# Fitting a minibinder to the RGS domain of RGS-11

A phenylalanine projects from a helix in the RGS domain of *Caenorhabditis elegans* RGS-11, a regulator of G-protein signaling. Around it lies a largely nonpolar surface with a charged rim, the site covered by a 69-residue minibinder. Every structure and binding effect described here is computed, not measured.

Target sequence: SPGLLAASKYGCALFIQFLKQQTSENEVDFWLDCQKFRSSTAKISWKNKEVHRILDQFLSSSAPRKIDMETSILARCMEYVEHIEGWKYTFDVAQAYVGLKFPKESHKKFLEDPLYLDLL

Starting binder: MKLSKEESDKAFEEFKELAMELISNSPLPEKDKEILKSELQKISKEVPQESKQLAPFYGEFFLSFFKGQ

Computed backbone of the complex, before any changes:
Amino acid sequence: SPGLLAASKYGCALFIQFLKQQTSENEVDFWLDCQKFRSSTAKISWKNKEVHRILDQFLSSSAPRKIDMETSILARCMEYVEHIEGWKYTFDVAQAYVGLKFPKESHKKFLEDPLYLDLL
Amino acid sequence: MKLSKEESDKAFEEFKELAMELISNSPLPEKDKEILKSELQKISKEVPQESKQLAPFYGEFFLSFFKGQ
């Protein structure tokens, strides 16, 4: 069933690889970087560097891997950056928003991929 | 094996119900929950029909995001 396939580690990894290949690589990499950041127990100095690296890489106006982001969500990220106590939440809304964008993309080629069809 | 339109629509509605539940029950601030719920409501009008059958994968991303509480 589709639910069983989605729970499989192999099926999810295959889908992630497909998203990267199809034009969503920046969004997927952003999502994964945010997940690592929110789960990290590293020191404040690392968190400060990582917040700015993620902003500069994906969200700033001149980001080399810029992703589309709602202005209100970006503003929310910046509110957290200004208040060090809340840094672990900095990208939570943006990360979840990106996860909501994946359904908006057509995934026709993935549905026809022999590796996916073998899972069914 | 591809899902029918009806099966795909159901799978996608189940994803939306799951996502709404995860957002609502999360430790996110209420302001952030409101933003995400608004975005979730919008996606129904923008999702291609063939993408709906991948709803379990979309659900897995949300489960992964929230399960590390």

That phenylalanine is the target's Phe15, and the binder's third helix surrounds it with Leu54, Phe57, Tyr58 and Phe61. The second helix lies across target Ile73, Val93 and Leu100, with salt bridges to target Arg76 and Lys104. Each variant makes several swaps in the best design so far and is compared with it.

## The surface around target Phe15

Computationally, the variant carrying S51Q, Q53V and E60V binds less favorably than the starting design. Binder Gln51 hydrogen-bonds to target His107 and the Lys104 backbone, replacing serine's bond to the Glu105 backbone. Binder Val53 still meets target Leu111, but Val60 moves off target Cys12. The second helix also loses some nonpolar contact, which may contribute. The starting design is retained.

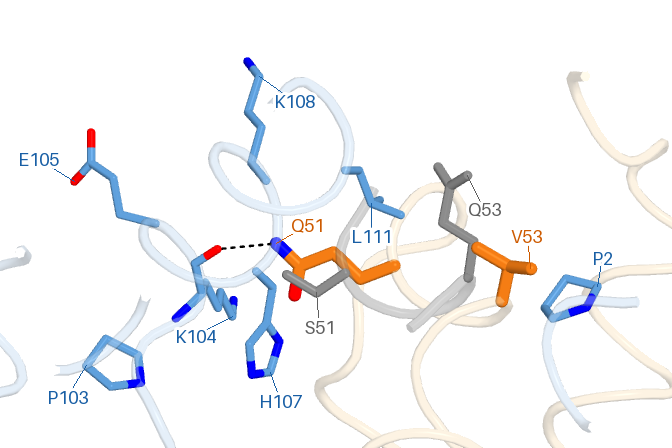
S51Q and Q53V near target Lys104, Glu105, His107 and Leu111, with old side chains gray, new ones orange and target residues blue. These views use one predicted model apiece and draw its polar contacts as dashes; the text counts only contacts that most of the models share.

The combination of F12W, L54F and F61M is likely beneficial for binding. Binder Trp12 stays against target Pro103, while Phe54 lays a broader surface than leucine against target Phe15, His107, Phe110 and Leu111. Binder Met61 gives up target Phe15 but remains in the pocket formed by Ile16, Leu19, Trp31 and Phe102, where a flexible chain may fit more easily than a ring. The credit cannot be divided, and all three swaps carry forward.

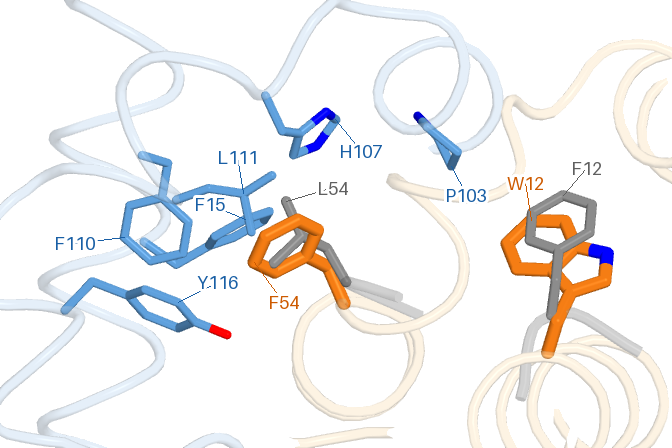
L54F and F12W with target Phe15, Pro103, His107, Phe110 and Leu111.

What Y58V and F66E produce is essentially unaltered predicted binding. Binder Tyr58 hydrogen-bonds to target His107 and the Phe102 backbone. Valine loses those bonds yet still touches target Phe15 and Pro103, suggesting that the hydroxyl is dispensable. Binder position 66 only grazes target Arg38 in either form. Neither swap is kept.

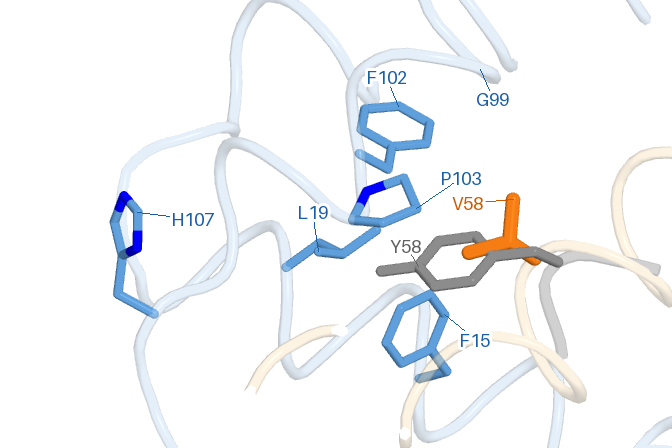
Y58V among target Phe15, Phe102, Pro103 and His107.

## Along the third helix

Given F57M and F65R, modelled binding stays about level. Binder Met57 keeps target Phe15 but loses the ring's contacts with Gly11, Cys12 and Phe110, among others. Binder Arg65 gains a salt bridge to target Asp92 and a hydrogen bond to Gln95, while bringing its positive charge near the target's Arg38. Gains and losses may cancel, and the best design so far stands.

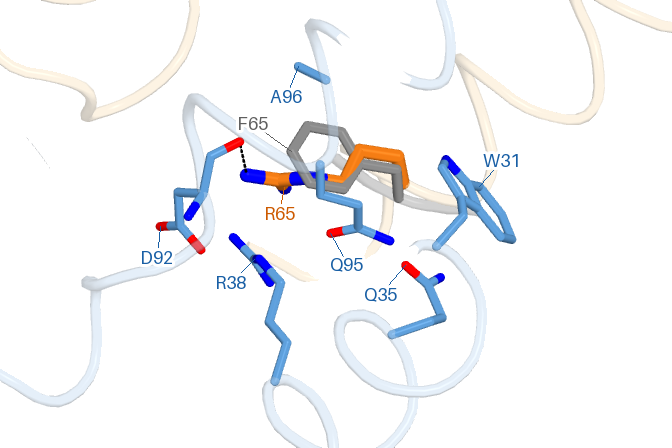
F65R beside target Arg38, Asp92 and Gln95.

In the computation, the binder with I35T, Y58W, S64N and F66I binds comparably to the best design so far. Binder Trp58 reaches target Leu19 but forfeits tyrosine's hydrogen bonds, again implying latitude here. Binder Thr35 still touches target Ile73, and Ile66 remains peripheral. Binder position 64 bonds to target Gln35 through its backbone, which asparagine preserves. These swaps are set aside.

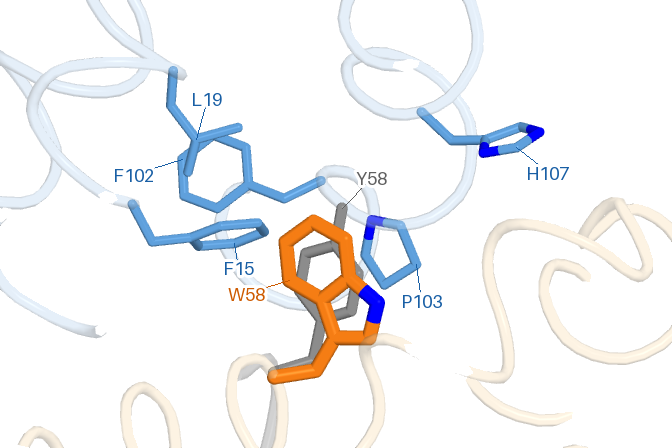
Y58W with target Phe15, Leu19, Phe102 and Pro103.

P27F with F54W is predicted to benefit binding. The contacts do not readily explain why. Binder Phe27 loses proline's contact with target Tyr89, and Trp54 retains only target Phe15. Elsewhere, binder Met61 gains target Phe15 and binder Phe62 gains target Ala96, so the helix may settle differently. Both swaps carry forward.

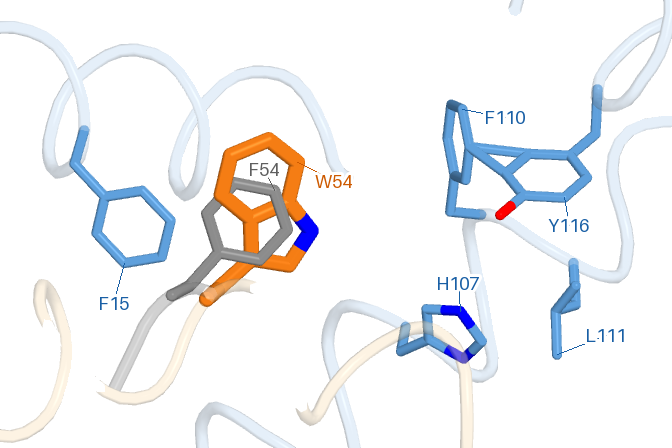
F54W near target Phe15, His107, Phe110 and Leu111.

## Target Cys12 and the pocket at Trp31

What K31E, F57P and Q69N yield is weaker predicted binding. Binder Glu31 turns a like-charge encounter with target Arg76 into a salt bridge, and Asn69 bonds to target Gln35 instead of Ser39. Binder Pro57, however, loses target Gly11 and Cys12. Proline also lacks the backbone hydrogen that helps hold a helix together, making it a plausible cause. The variant is dropped.

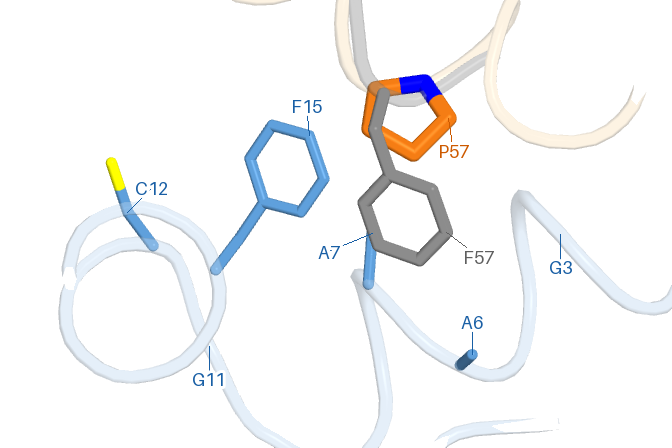
F57P with target Ala6, Gly11, Cys12 and Phe15.

With S51H, Y58T, M61W and Q69L, computed binding falls steeply. Binder Thr58 keeps only target Pro103, and Trp61 loses target Phe15 and Leu19, perhaps because it is too bulky to sit as methionine does. Binder His51 adds a bond to the backbone of target Ser106, whereas Leu69 loses a bond to target Ser39. Withdrawing both positions 58 and 61 from the central phenylalanine may be especially costly. Nothing is kept.

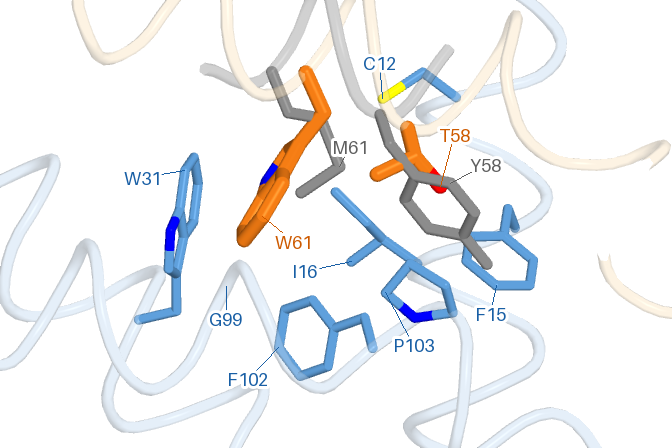
M61W and Y58T among target Cys12, Phe15, Trp31, Phe102 and Pro103.

The variant carrying F57P and G68K is computed to bind less favorably than the best design so far. Binder Pro57 again leaves target Gly11 and Cys12, and Lys68 loses glycine's backbone hydrogen bond to target Arg38. The repeated result strengthens the case against proline without isolating it, and both swaps are discarded.

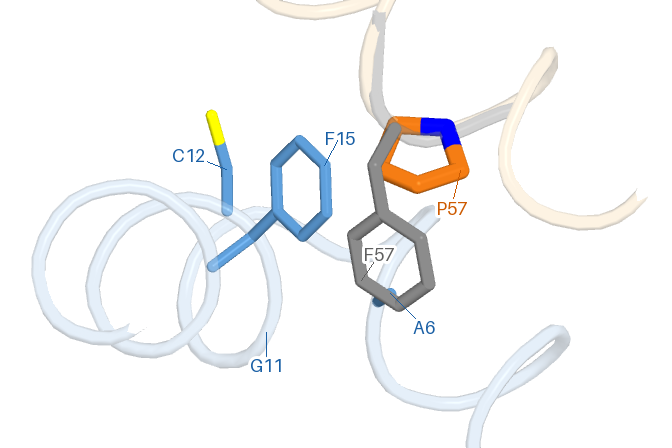
F57P beside target Ala6, Gly11, Cys12 and Phe15.

Together, K31Y, P48Q, F57V and M61Y are likely very detrimental to binding. The binder cannot be placed reliably on the target, so any explanation is tentative. Valine offers less reach than the binder's Phe57, and tyrosine would bring a rigid ring and a hydroxyl into the nonpolar pocket occupied by binder Met61. The best design so far is unchanged.

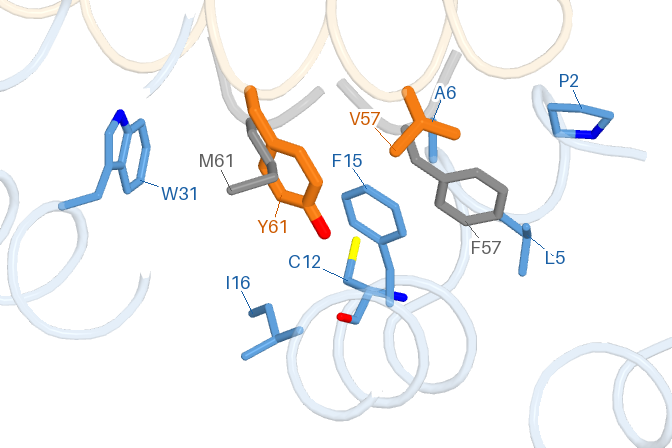
F57V and M61Y with target Cys12, Phe15, Ile16 and Trp31.

G59L, M61F and Q69N produce weaker modelled binding. Binder position 59 makes no lasting target contact in either form, and Asn69 trades target Ser39 for Arg38. Binder Phe61 keeps methionine's partners and adds target Ile16, so its contacts do not explain the decline, although the binder's Phe57 loses target Gly11. The result fits a preference for flexibility in this pocket, and none of the swaps is adopted.

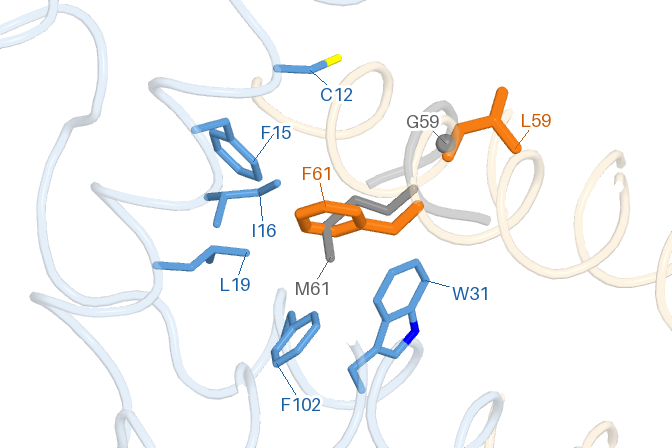
M61F and G59L with target Phe15, Ile16, Leu19, Trp31 and Phe102.

## The second helix and the flanks of the site

Given L36W and E50I, predicted binding drops sharply, and the modelled arrangement becomes uncertain. Binder Leu36 had rested on target Val93, Ala96 and Tyr97, where tryptophan may not fit. Binder Glu50 had lain against target His107, a polar neighbor that may suit isoleucine less well. Neither swap carries forward.

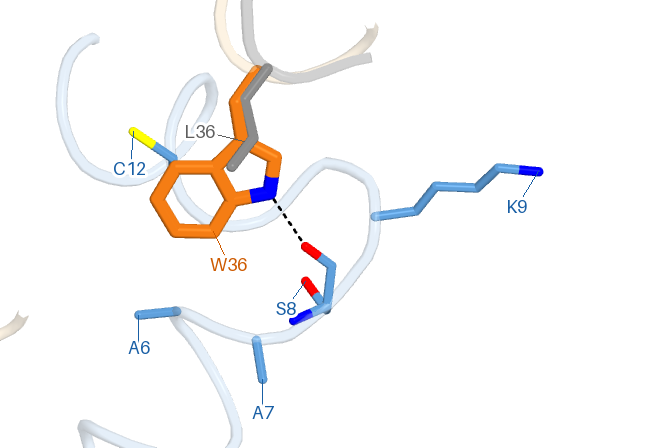
L36W, with the old binder laid onto the new pose, near target Ala6, Ser8, Lys9 and Cys12.

Computationally, the binder carrying I35F and W54F binds slightly more favorably than the best design so far. Binder Phe35 keeps target Ile73 and exchanges Arg76 for Val93 and Tyr97, suitable partners for an aromatic ring. The restored binder Phe54 extends beyond target Phe15 to His107, Phe110, Leu111 and Tyr116. Either could account for the small gain, and both are kept.

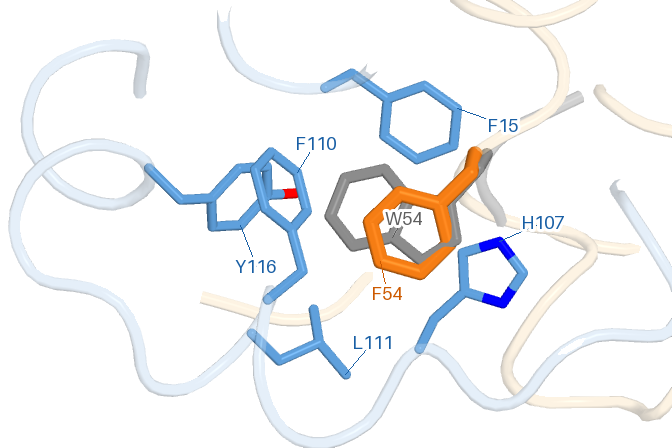
W54F with target Phe15, His107, Phe110, Leu111 and Tyr116.

The set E7Q, F27K, S51E and F65I is expected to be beneficial for binding. Binder Glu51 lies against target Pro103 and Ser106 and hydrogen-bonds to both the backbone and side chain of His107, a role suited to a carboxylate. Binder Ile65 leaves target Asp92 for the nonpolar Trp31 while preserving the backbone bond to Arg38. Binder Gln7 and Lys27 have little or no target contact, so positions 51 and 65 seem the likelier contributors. All four swaps carry forward.

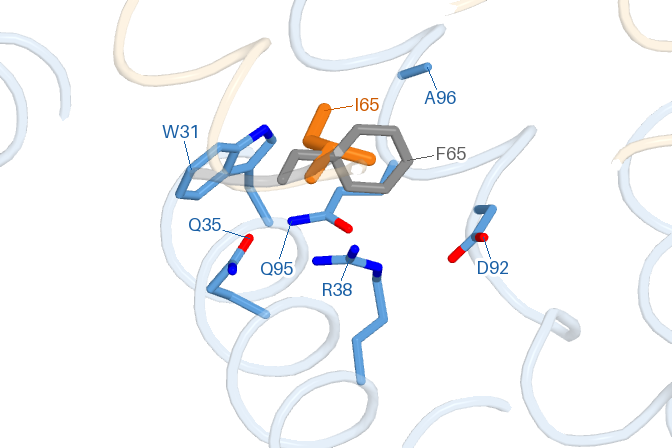
F65I among target Trp31, Arg38, Asp92, Gln95 and Ala96.

What I43Y and P48D give is much the same computed binding. Binder Tyr43 keeps target Leu100 but loses Lys101 and Lys104. Binder Asp48 only brushes target Lys104, forming no salt bridge despite their opposite charges. This edge appears tolerant, and the swaps are not kept.

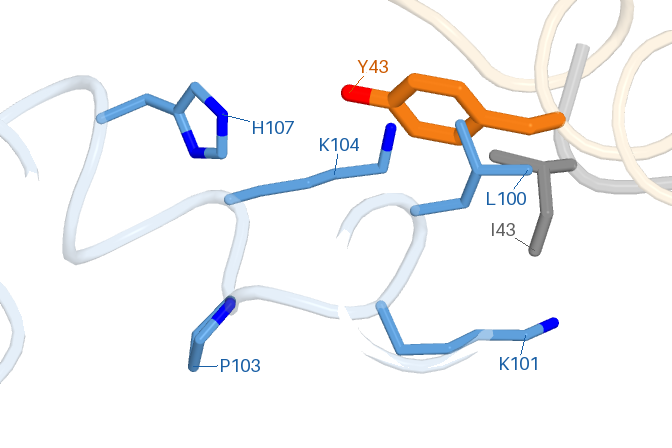
I43Y near target Leu100, Lys101 and Lys104.

## The whole interface

The best design overall differs from the start by E7Q, F12W, P27K, I35F, S51E, L54F, F61M and F65I. It is predicted to bind far better, with a confidently modelled interface.

Final binder: MKLSKEQSDKAWEEFKELAMELISNSKLPEKDKEFLKSELQKISKEVPQEEKQFAPFYGEMFLSIFKGQ

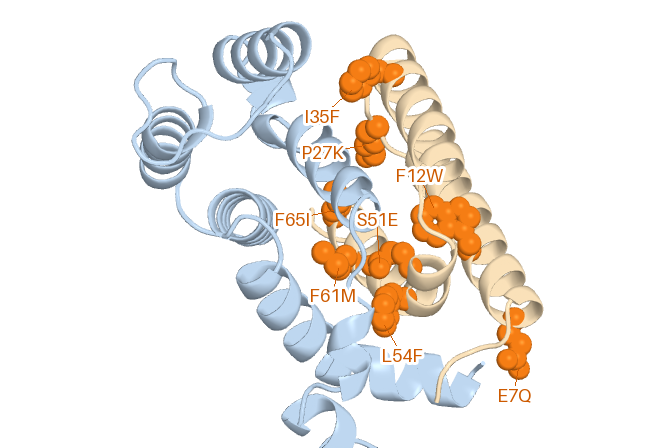
The final complex, with the target pale blue, the binder pale orange and side chains that differ from the start as orange spheres.

The predictions favor a nonpolar helix face around target Phe15, with aromatic rings at binder positions 54 and 57 and a flexible methionine at 61. Binder position 58 accepts tyrosine, valine or tryptophan. At the ends of this face, the favored design has Glu51 against target His107 and Ile65 against target Trp31. On the second helix, binder Phe35 and Leu36 cover the patch around target Val93, while binder Asp32 and Glu46, never varied, pair with target Arg76 and Lys104.

Because the swaps come in groups, preferences at single positions remain inferences. With that caution, the predictions favor avoiding proline at binder position 57, aromatic rings at 61, and the pairing of tryptophan at 36 with isoleucine at 50.